A surface that mixes charged side chains, histidines, hydrophobic patches and exposed strand backbone poses a chemical problem: a binder must cover it while compensating each polar group for the water it displaces. The target here, a BolA family transcriptional regulator from Pseudomonadota, offered such a surface to an antibody Fv. All structures and binding effects described here were computed, and none is an experimental finding.

Target sequence: MSARSDEIHHLLMQAFNPSALQVEDESWKHAGHTGAKESGGGHFVVHITAAKFSGKSRIACHRMVNQTLKDKFGPMIHALSIHTKAL

Starting Fv: VH: QVQLVESGPEMRKPGESLKISCKTSGYDFTWYDIAWVRQLPGKGLQWMGIIYPDDSETRYHPSVQGHVTMSTDSSLTTAYLQWSSLKASDTGIYYCARAKSLQVERQYLDSWGQGTLVTVSS VL: DIQLTQSPDSLAVSLGERATINCKSSQSLLESEYGKNNLAWYQHKSGQPPKLLFFWASIRESGVSDRFSGSGSGTDFTLTIDNLQAEDVALYYCQHSSENSINFGQGTKLEIK

A model of the two together, with the target as the first chain:
Amino acid sequence: MSARSDEIHHLLMQAFNPSALQVEDESWKHAGHTGAKESGGGHFVVHITAAKFSGKSRIACHRMVNQTLKDKFGPMIHALSIHTKAL
Amino acid sequence: QVQLVESGPEMRKPGESLKISCKTSGYDFTWYDIAWVRQLPGKGLQWMGIIYPDDSETRYHPSVQGHVTMSTDSSLTTAYLQWSSLKASDTGIYYCARAKSLQVERQYLDSWGQGTLVTVSS
Amino acid sequence: DIQLTQSPDSLAVSLGERATINCKSSQSLLESEYGKNNLAWYQHKSGQPPKLLFFWASIRESGVSDRFSGSGSGTDFTLTIDNLQAEDVALYYCQHSSENSINFGQGTKLEIK
């Protein structure tokens, strides 16, 4: 786990108190000659299960995750894949 | 390692039923949507619909709404596409694919089955 | 909703040369919150399943050759294949995803001249 993925993990733990949370740093998968260099951010995949997602559409759940991480897009996060489950 | 293996080629007459399958492996089936994409003779790729195995939430392209049914069996890690009454115009190749969700639920298809040829003729 | 139009419908390019395939959307694909364009590219070789090349217009998928590049913003996008090889003969598709649908361009057939 990278320091960036640890910080994302921490933020999501605080916001959602999830029953399951995985944050994968997949920057190596998408590295090209110019990709990550251009943005300076990494590529992450989040799998999160939380009670706060109950009764919400998946779009709403993704927006909750995005809102929690809003200030990290650009400097830390170049691309984020989000997968949510309700409890 | 992610694999989607579709059922074999099918020959049918108009009006017959058909159920084809997409067996997945190498990942947790319930985390990812499964999309169905077809290619009709002389045409490009056409998205037919998408299903989320966790809750069976399903969306169909209007051109196939009411004509096909998508389903999953999580214990078998398998997705299905089904017709109750085939038409000759259903002849084509049918792909299943795993969808990965970007921010704000933007999806792209990162792993594909090999395709199932369906031939419907009298 | 959003239509994707590829150009040309087909092209033939000599080995070792550059192939350029364009995709135009009827509306901007820019997700301004992320500074990213919601467009993917696929390669579909005869007898094989389609293969994802790029997402967010320019982010390379694992296993895609450095000879391929994706670029563009807003409504105009380009897939470029440098140093064209025989194995690049395929149909190429751009794709957009909305909340309710997945939409492909009509495809571009690439052949060796």

Binder residues carry H: for the heavy chain or L: for the light chain, and target residues have no prefix. Numbering runs sequentially along each chain. Each mutant was built on the baseline, the best design up to that point, and compared with it.

The first mutant combined H:Leu102→Asp in CDR-H3 with L:Tyr34→Glu in CDR-L1. The leucine grazed His62, Leu80 and Ser81, while the tyrosine hydrogen-bonded to Asn66 and lay against it and Phe73. For this binder, the pair was predicted to be about binding-neutral. Both acids made only glancing contact, but L:Phe55 and L:Trp56 settled against Ala79, perhaps offsetting the loss. The baseline stood.

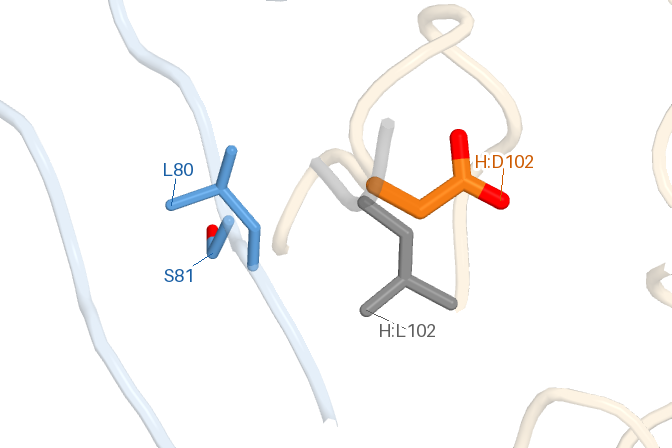
H:Leu102→Asp near Leu80 and Ser81, with the old side chain gray, the new one orange and target residues blue. Here and below, any dashes link polar atoms that lie close in one sampled model; the text follows the consensus of the predictions, so the two can differ.

H:Ser101→Gln altered a CDR-H3 residue that hydrogen-bonded through backbone to the strand residues Ser81 and Ile82. Introducing it left predicted binding essentially intact, and it was not kept. Glutamine preserved the Ile82 bond and reached His62, packing and hydrogen-bonding there, while H:Glu105 lost its own contact with His62. One interaction had apparently been traded for another.

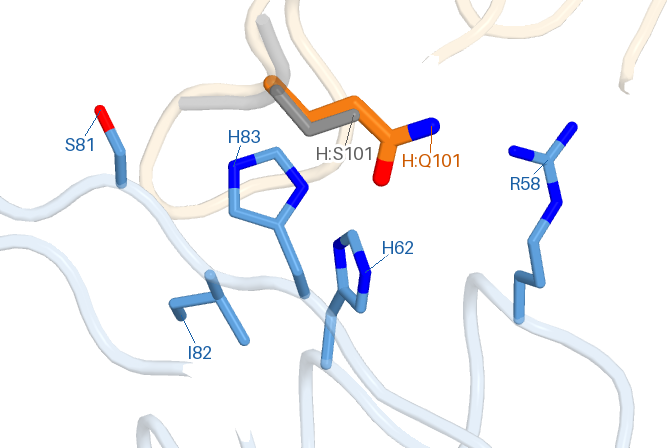
H:Ser101→Gln with Arg58, His62, Ser81, Ile82 and His83.

L:Arg60→Val replaced a CDR-L2 residue whose contact was a backbone hydrogen bond to His30. Its modelled effect was to leave binding much as it was, so the baseline remained. Valine kept that bond and touched His33, suggesting that the arginine side chain had contributed little.

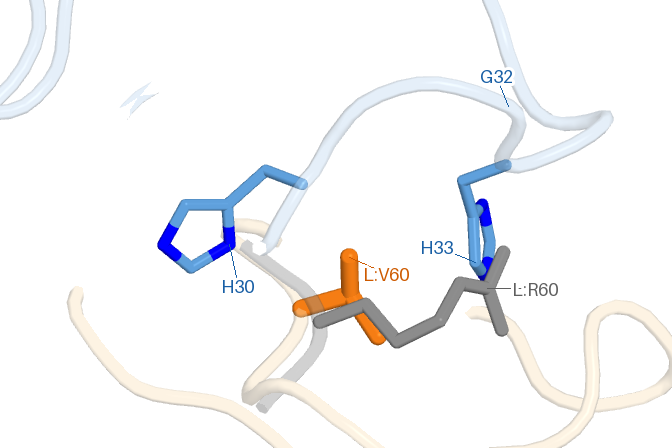
L:Arg60→Val with His30, Gly32 and His33.

The next mutant paired H:Tyr32→Phe in CDR-H1 with H:Lys100→Ser in CDR-H3. The tyrosine hydrogen-bonded to His47 and rested on His83; the lysine formed a salt bridge with Glu26 and touched Ser81, close to the like-charged Lys29. Once both changes were in the sequence, predicted affinity was lower, and they were discarded. The complex could not be modelled reliably. Removing the hydroxyl, the charge or both may have loosened the fit.

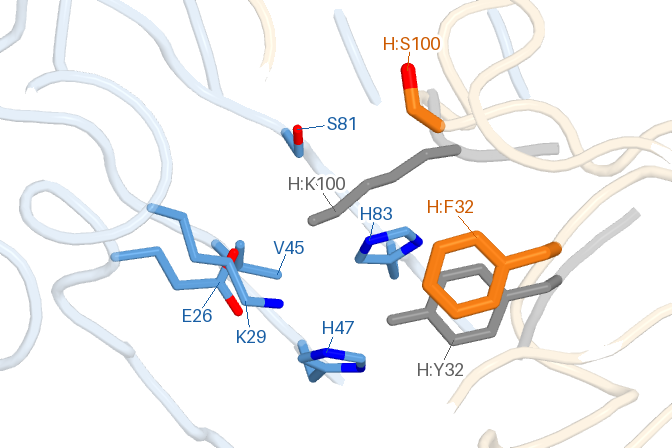
H:Lys100→Ser and H:Tyr32→Phe with Glu26, Lys29, Val45, His47, Ser81 and His83.

H:Arg59→Gly, at a CDR-H2 position without steady target contact, accompanied H:Ser101→Gly at the link to Ser81 and Ile82. Modelling placed this mutant below the baseline, and it was dropped. Again no dependable binding arrangement emerged. Glycine frees the backbone, so loop flexibility was a plausible cause, although neither change could be singled out.

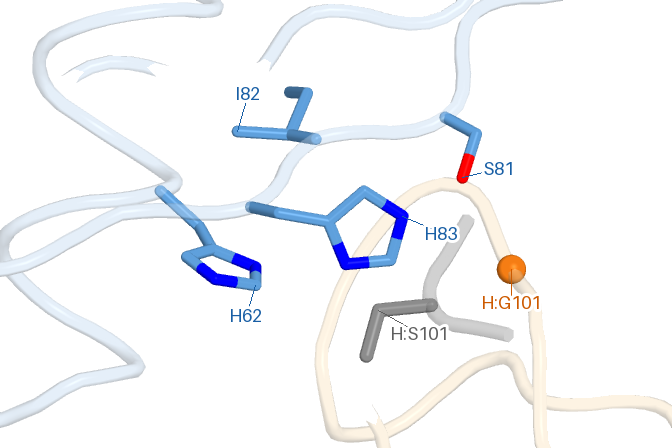
H:Ser101→Gly with His62, Ser81, Ile82 and His83.

H:Glu105→Trp changed a CDR-H3 residue lying against Arg58, Ile59 and His62 on a target helix. The glutamate formed a salt bridge with Arg58 and a hydrogen bond to the Ile59 backbone. For this binder, the change greatly helped predicted binding and set a new baseline. Tryptophan covered the same residues without either polar bond, and the H:Leu102 backbone gained a hydrogen bond to His62. An indole can lie against arginine, isoleucine and histidine alike, and is cheaper to remove from water than a carboxylate, which probably outweighed the lost salt bridge.

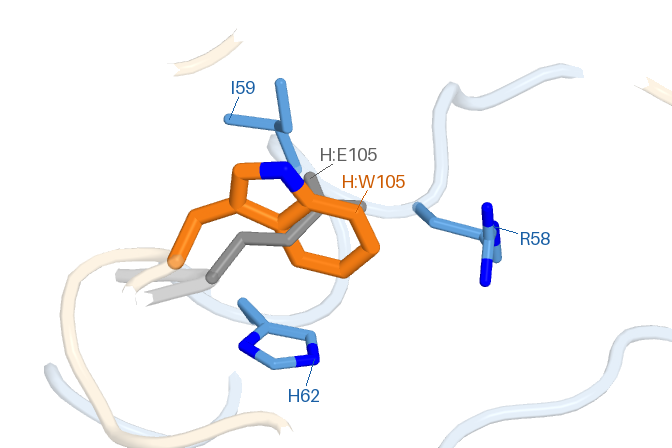
H:Glu105→Trp with Arg58, Ile59 and His62.

In CDR-L2, L:Ile59→Asp was combined with L:Glu61→Tyr. The isoleucine nestled among His30, His43 and His78, whereas the glutamate only brushed Lys29 and His30. Introducing the pair lowered predicted binding, and the baseline held. Aspartate hydrogen-bonded to His78 but lost the other histidines, and tyrosine remained peripheral. Reduced nonpolar packing was the likelier cause, though it was not isolated.

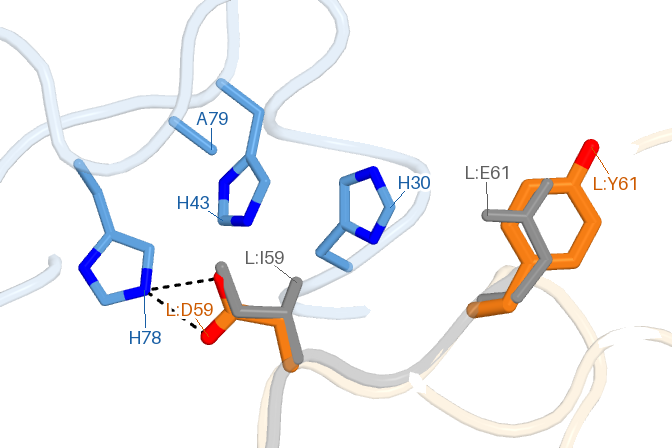
L:Ile59→Asp and L:Glu61→Tyr with His30, His43, His78 and Ala79.

H:Ser101→Gly was then made alone, at the residue bonded to Ser81 and Ile82. Its computed effect was to weaken binding severely, and serine stayed. Both hydrogen bonds survived, so the contacts did not explain the result. Since glutamine had been tolerated, having a side chain here may have served to restrain the loop.

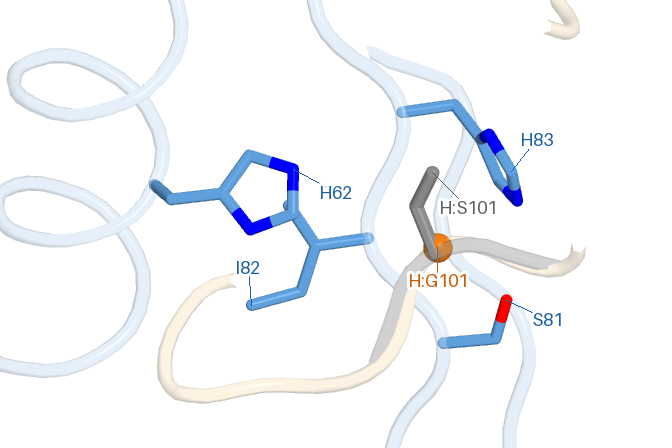
H:Ser101→Gly with His62, Ser81, Ile82 and His83.

H:Tyr52→Glu in CDR-H2 and H:Trp105→Glu replaced aromatic rings that both rested on Arg58, the tryptophan also covering Ile59 and His62. With both acids present, predicted affinity was far lower, and the mutant was set aside. Each glutamate formed a salt bridge with Arg58, but H:Glu57 lost its own, and L:Glu99 lost one with Arg63. With H:Asp33 already serving Arg58, further acids probably competed for it while sacrificing aromatic packing.

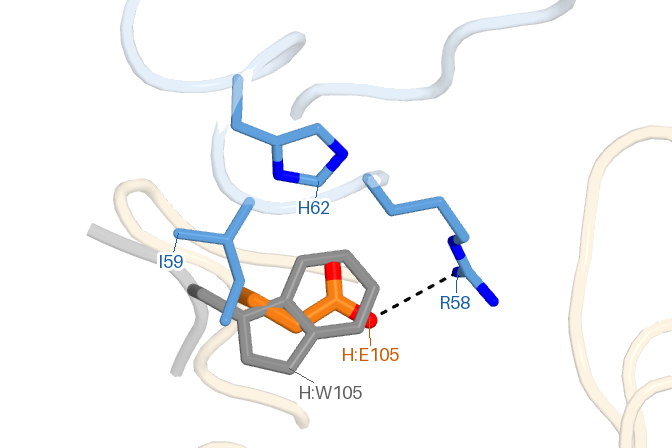
H:Trp105→Glu with Arg58, Ile59 and His62.

L:Arg60→Asp reversed the charge of the residue whose backbone bonded to His30. Modelling placed it about level with the baseline, which was retained. The bond persisted, as it had with valine and as would be expected of a main-chain interaction.

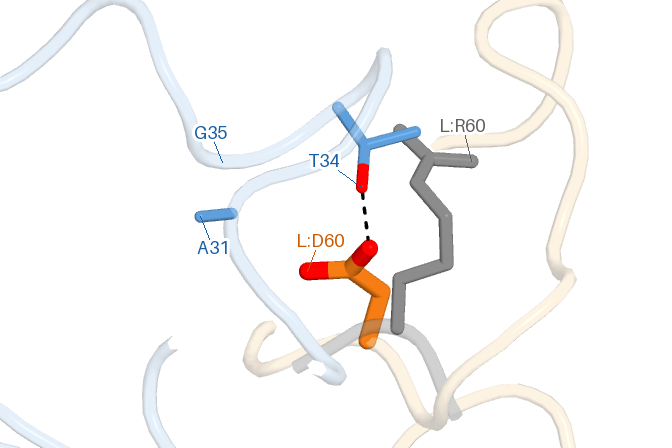
L:Arg60→Asp with Ala31, Thr34 and Gly35.

H:Trp31→Tyr in CDR-H1 came together with H:Ser101→Thr. The tryptophan spread over the strand residues His47, Ile48, His83, Thr84 and Lys85, with a backbone hydrogen bond to His83; the serine bonded to Ser81 and Ile82. For this binder, the pair helped predicted binding and was carried forward. Tyrosine kept the tryptophan's contacts and added a hydrogen bond to Thr49. Threonine gave up the Ser81 bond, retained the Ile82 bond and packed against His62. Either the new hydroxyl at H:31 or a β-branched side chain steadying CDR-H3 could have been responsible.

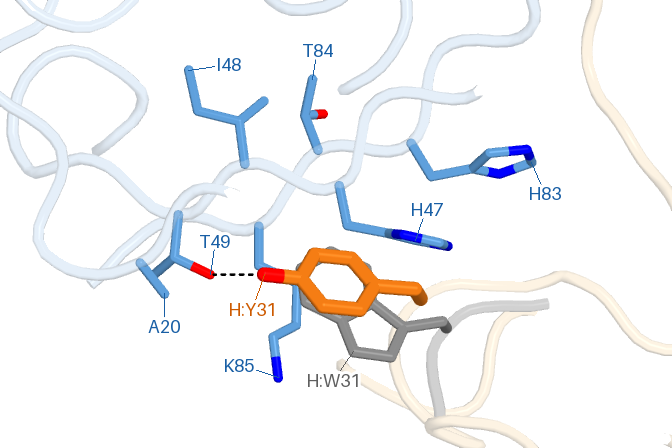
H:Trp31→Tyr with Ala20, His47, Ile48, Thr49, His83, Thr84 and Lys85.

H:Tyr31→Trp and H:Trp105→Glu restored starting residues in place of the tyrosine bonded to Thr49 and the tryptophan on the helix. Introducing them sharply lowered predicted binding, so the baseline stood. The Thr49 bond vanished, glutamate made no contact with Arg58, and the H:Leu102 and H:Gln103 backbones released His62. The earlier single change at H:105 suggested that this position explained much of the decline.

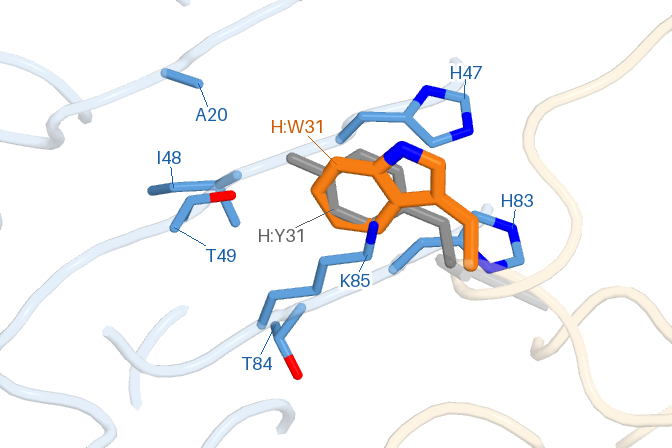
H:Tyr31→Trp with Ala20, His47, Ile48, Thr49, His83, Thr84 and Lys85.

H:Tyr31→Leu, on the strands, was paired with L:Ser62→Ala in CDR-L2, where serine touched Lys29 and shared a backbone hydrogen bond with it. Their predicted effect was to weaken binding greatly, and neither was kept. Leucine no longer reached Ile48, Thr49 or Thr84, and alanine touched Lys29 without the bond. The strand surface seemed to need a broad ring, although the light-chain change may have contributed.

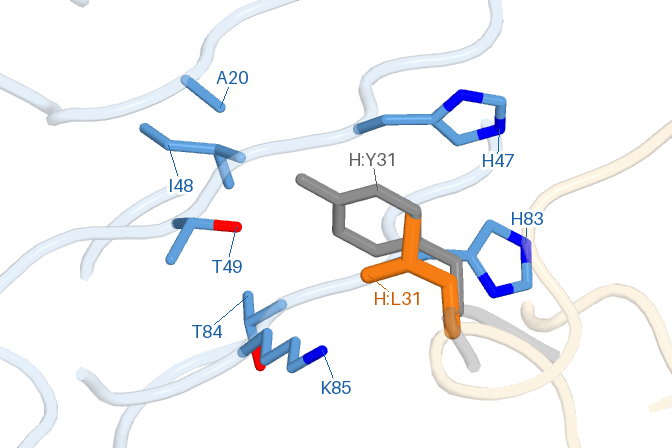
H:Tyr31→Leu with Ala20, His47, Ile48, Thr49, His83, Thr84 and Lys85.

H:Tyr52→His exchanged a ring that lay on Arg58 and hydrogen-bonded to the Thr84 backbone. Once histidine was in the sequence, predicted affinity was about unchanged, and tyrosine remained. The imidazole packed on Arg58 and hydrogen-bonded to it, which suggested that another ring could serve without the Thr84 bond.

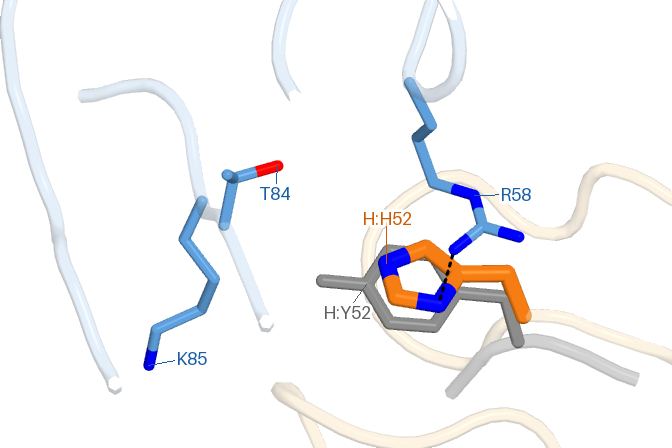
H:Tyr52→His with Arg58, Thr84 and Lys85.

H:Tyr52→Phe, at the same position, accompanied H:Gln103→Asn in CDR-H3. The glutamine touched Phe73 and Leu80 and made backbone-mediated hydrogen bonds with His62 and Leu80. Modelling placed the pair above the baseline, which it replaced. Phenylalanine stayed on Arg58 without bonding to Thr84. Asparagine kept the main-chain links and the packing, exchanging a side-chain bond to the Leu80 backbone for packing and a hydrogen bond with Asn66. The shorter amide may have fitted better, but the changes were not separated.

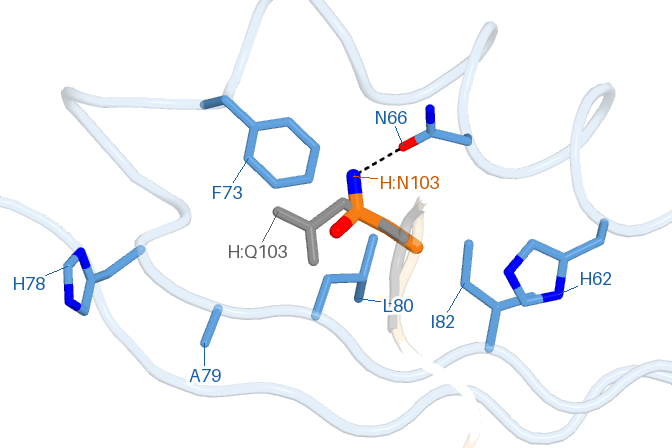
H:Gln103→Asn with His62, Asn66, Phe73, His78, Ala79, Leu80 and Ile82.

H:Tyr31→Trp and H:Trp105→Glu were applied to this baseline too, replacing the rings on the strands and helix. For this binder, they severely hindered predicted binding and were discarded. Glutamate touched only Ile59, and the hydrogen bonds from H:31 to Thr49, H:Leu102 to His62 and H:Asn103 to Asn66 disappeared. The indole may therefore have helped position its neighbours in the loop.

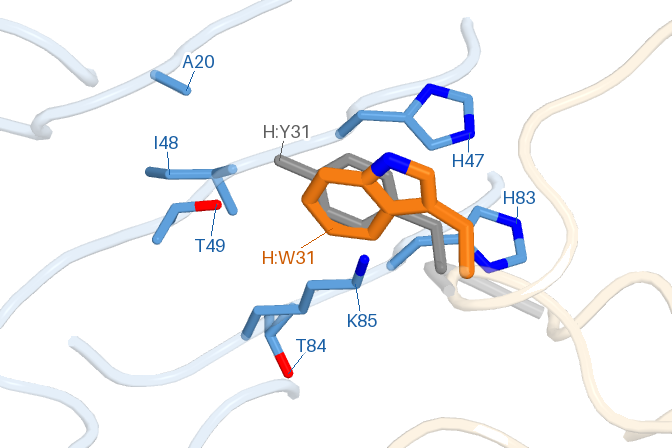
H:Tyr31→Trp with Ala20, His47, Ile48, Thr49, His83, Thr84 and Lys85.

H:Phe52→Leu altered the ring on Arg58, and L:Tyr34→Lys replaced the residue bonded to Asn66 and resting on Phe73. Introducing both lowered predicted binding markedly, and the baseline held. Leucine still touched Arg58, but lysine only skimmed Asn66 and Phe73. Losing an aromatic face against arginine was one plausible cause. Glutamate at L:34 had been tolerated in an earlier pair, so the missing tyrosine was a less convincing explanation, though the added positive charge may have mattered.

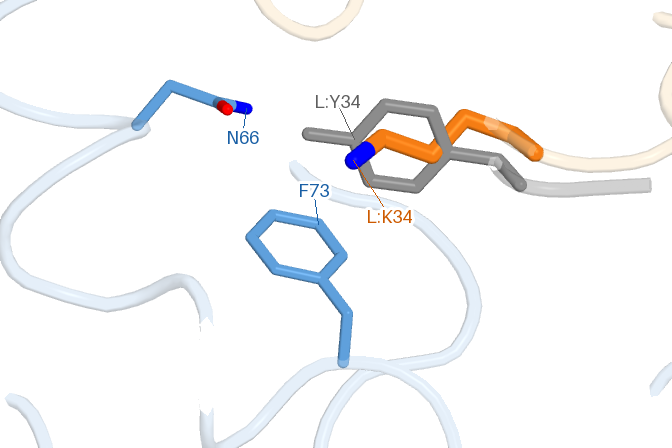
L:Tyr34→Lys with Asn66 and Phe73.

The best design overall carried H:Trp31→Tyr, H:Tyr52→Phe, H:Ser101→Thr, H:Gln103→Asn and H:Glu105→Trp, with the light chain unchanged. It was predicted to bind far better than the starting Fv, with a confidently modelled interface.

Final Fv: VH: QVQLVESGPEMRKPGESLKISCKTSGYDFTYYDIAWVRQLPGKGLQWMGIIFPDDSETRYHPSVQGHVTMSTDSSLTTAYLQWSSLKASDTGIYYCARAKTLNVWRQYLDSWGQGTLVTVSS VL: DIQLTQSPDSLAVSLGERATINCKSSQSLLESEYGKNNLAWYQHKSGQPPKLLFFWASIRESGVSDRFSGSGSGTDFTLTIDNLQAEDVALYYCQHSSENSINFGQGTKLEIK

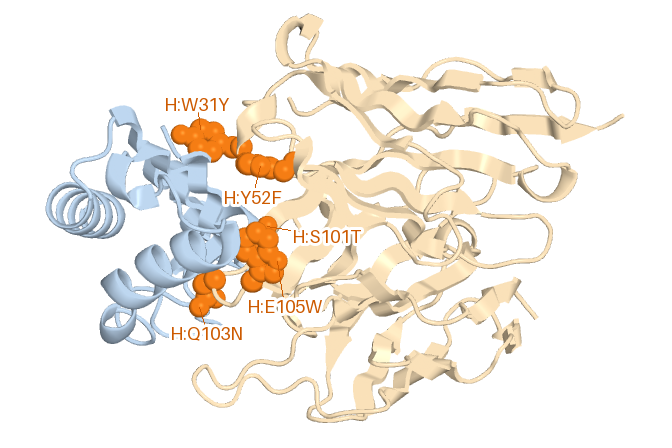
The whole final complex, with the target pale blue, the binder pale orange and side chains that differ from the start as orange spheres.

The predictions most clearly favored tryptophan at H:105, covering Arg58, Ile59 and His62. They also favored a ring at H:52 against Arg58, with H:Asp33 and H:Glu57 supplying the countercharge, and a broad aromatic at H:31 across the strands, where tyrosine could reach Thr49. CDR-H3 fared best with backbone bonds to Ile82, Leu80 and His62, threonine at H:101 and a short amide at H:103 facing Asn66, although those preferences came from paired changes.

Paired changes likewise argued for keeping H:Tyr32 at His47, H:Lys100 at Glu26 and nonpolar L:Ile59 among the histidines, whereas L:60 accepted very different side chains. The predictions disfavored glycine at H:101 and glutamate at H:105 and, less certainly, leucine in place of the rings at H:31 and H:52 and further acids crowded around Arg58.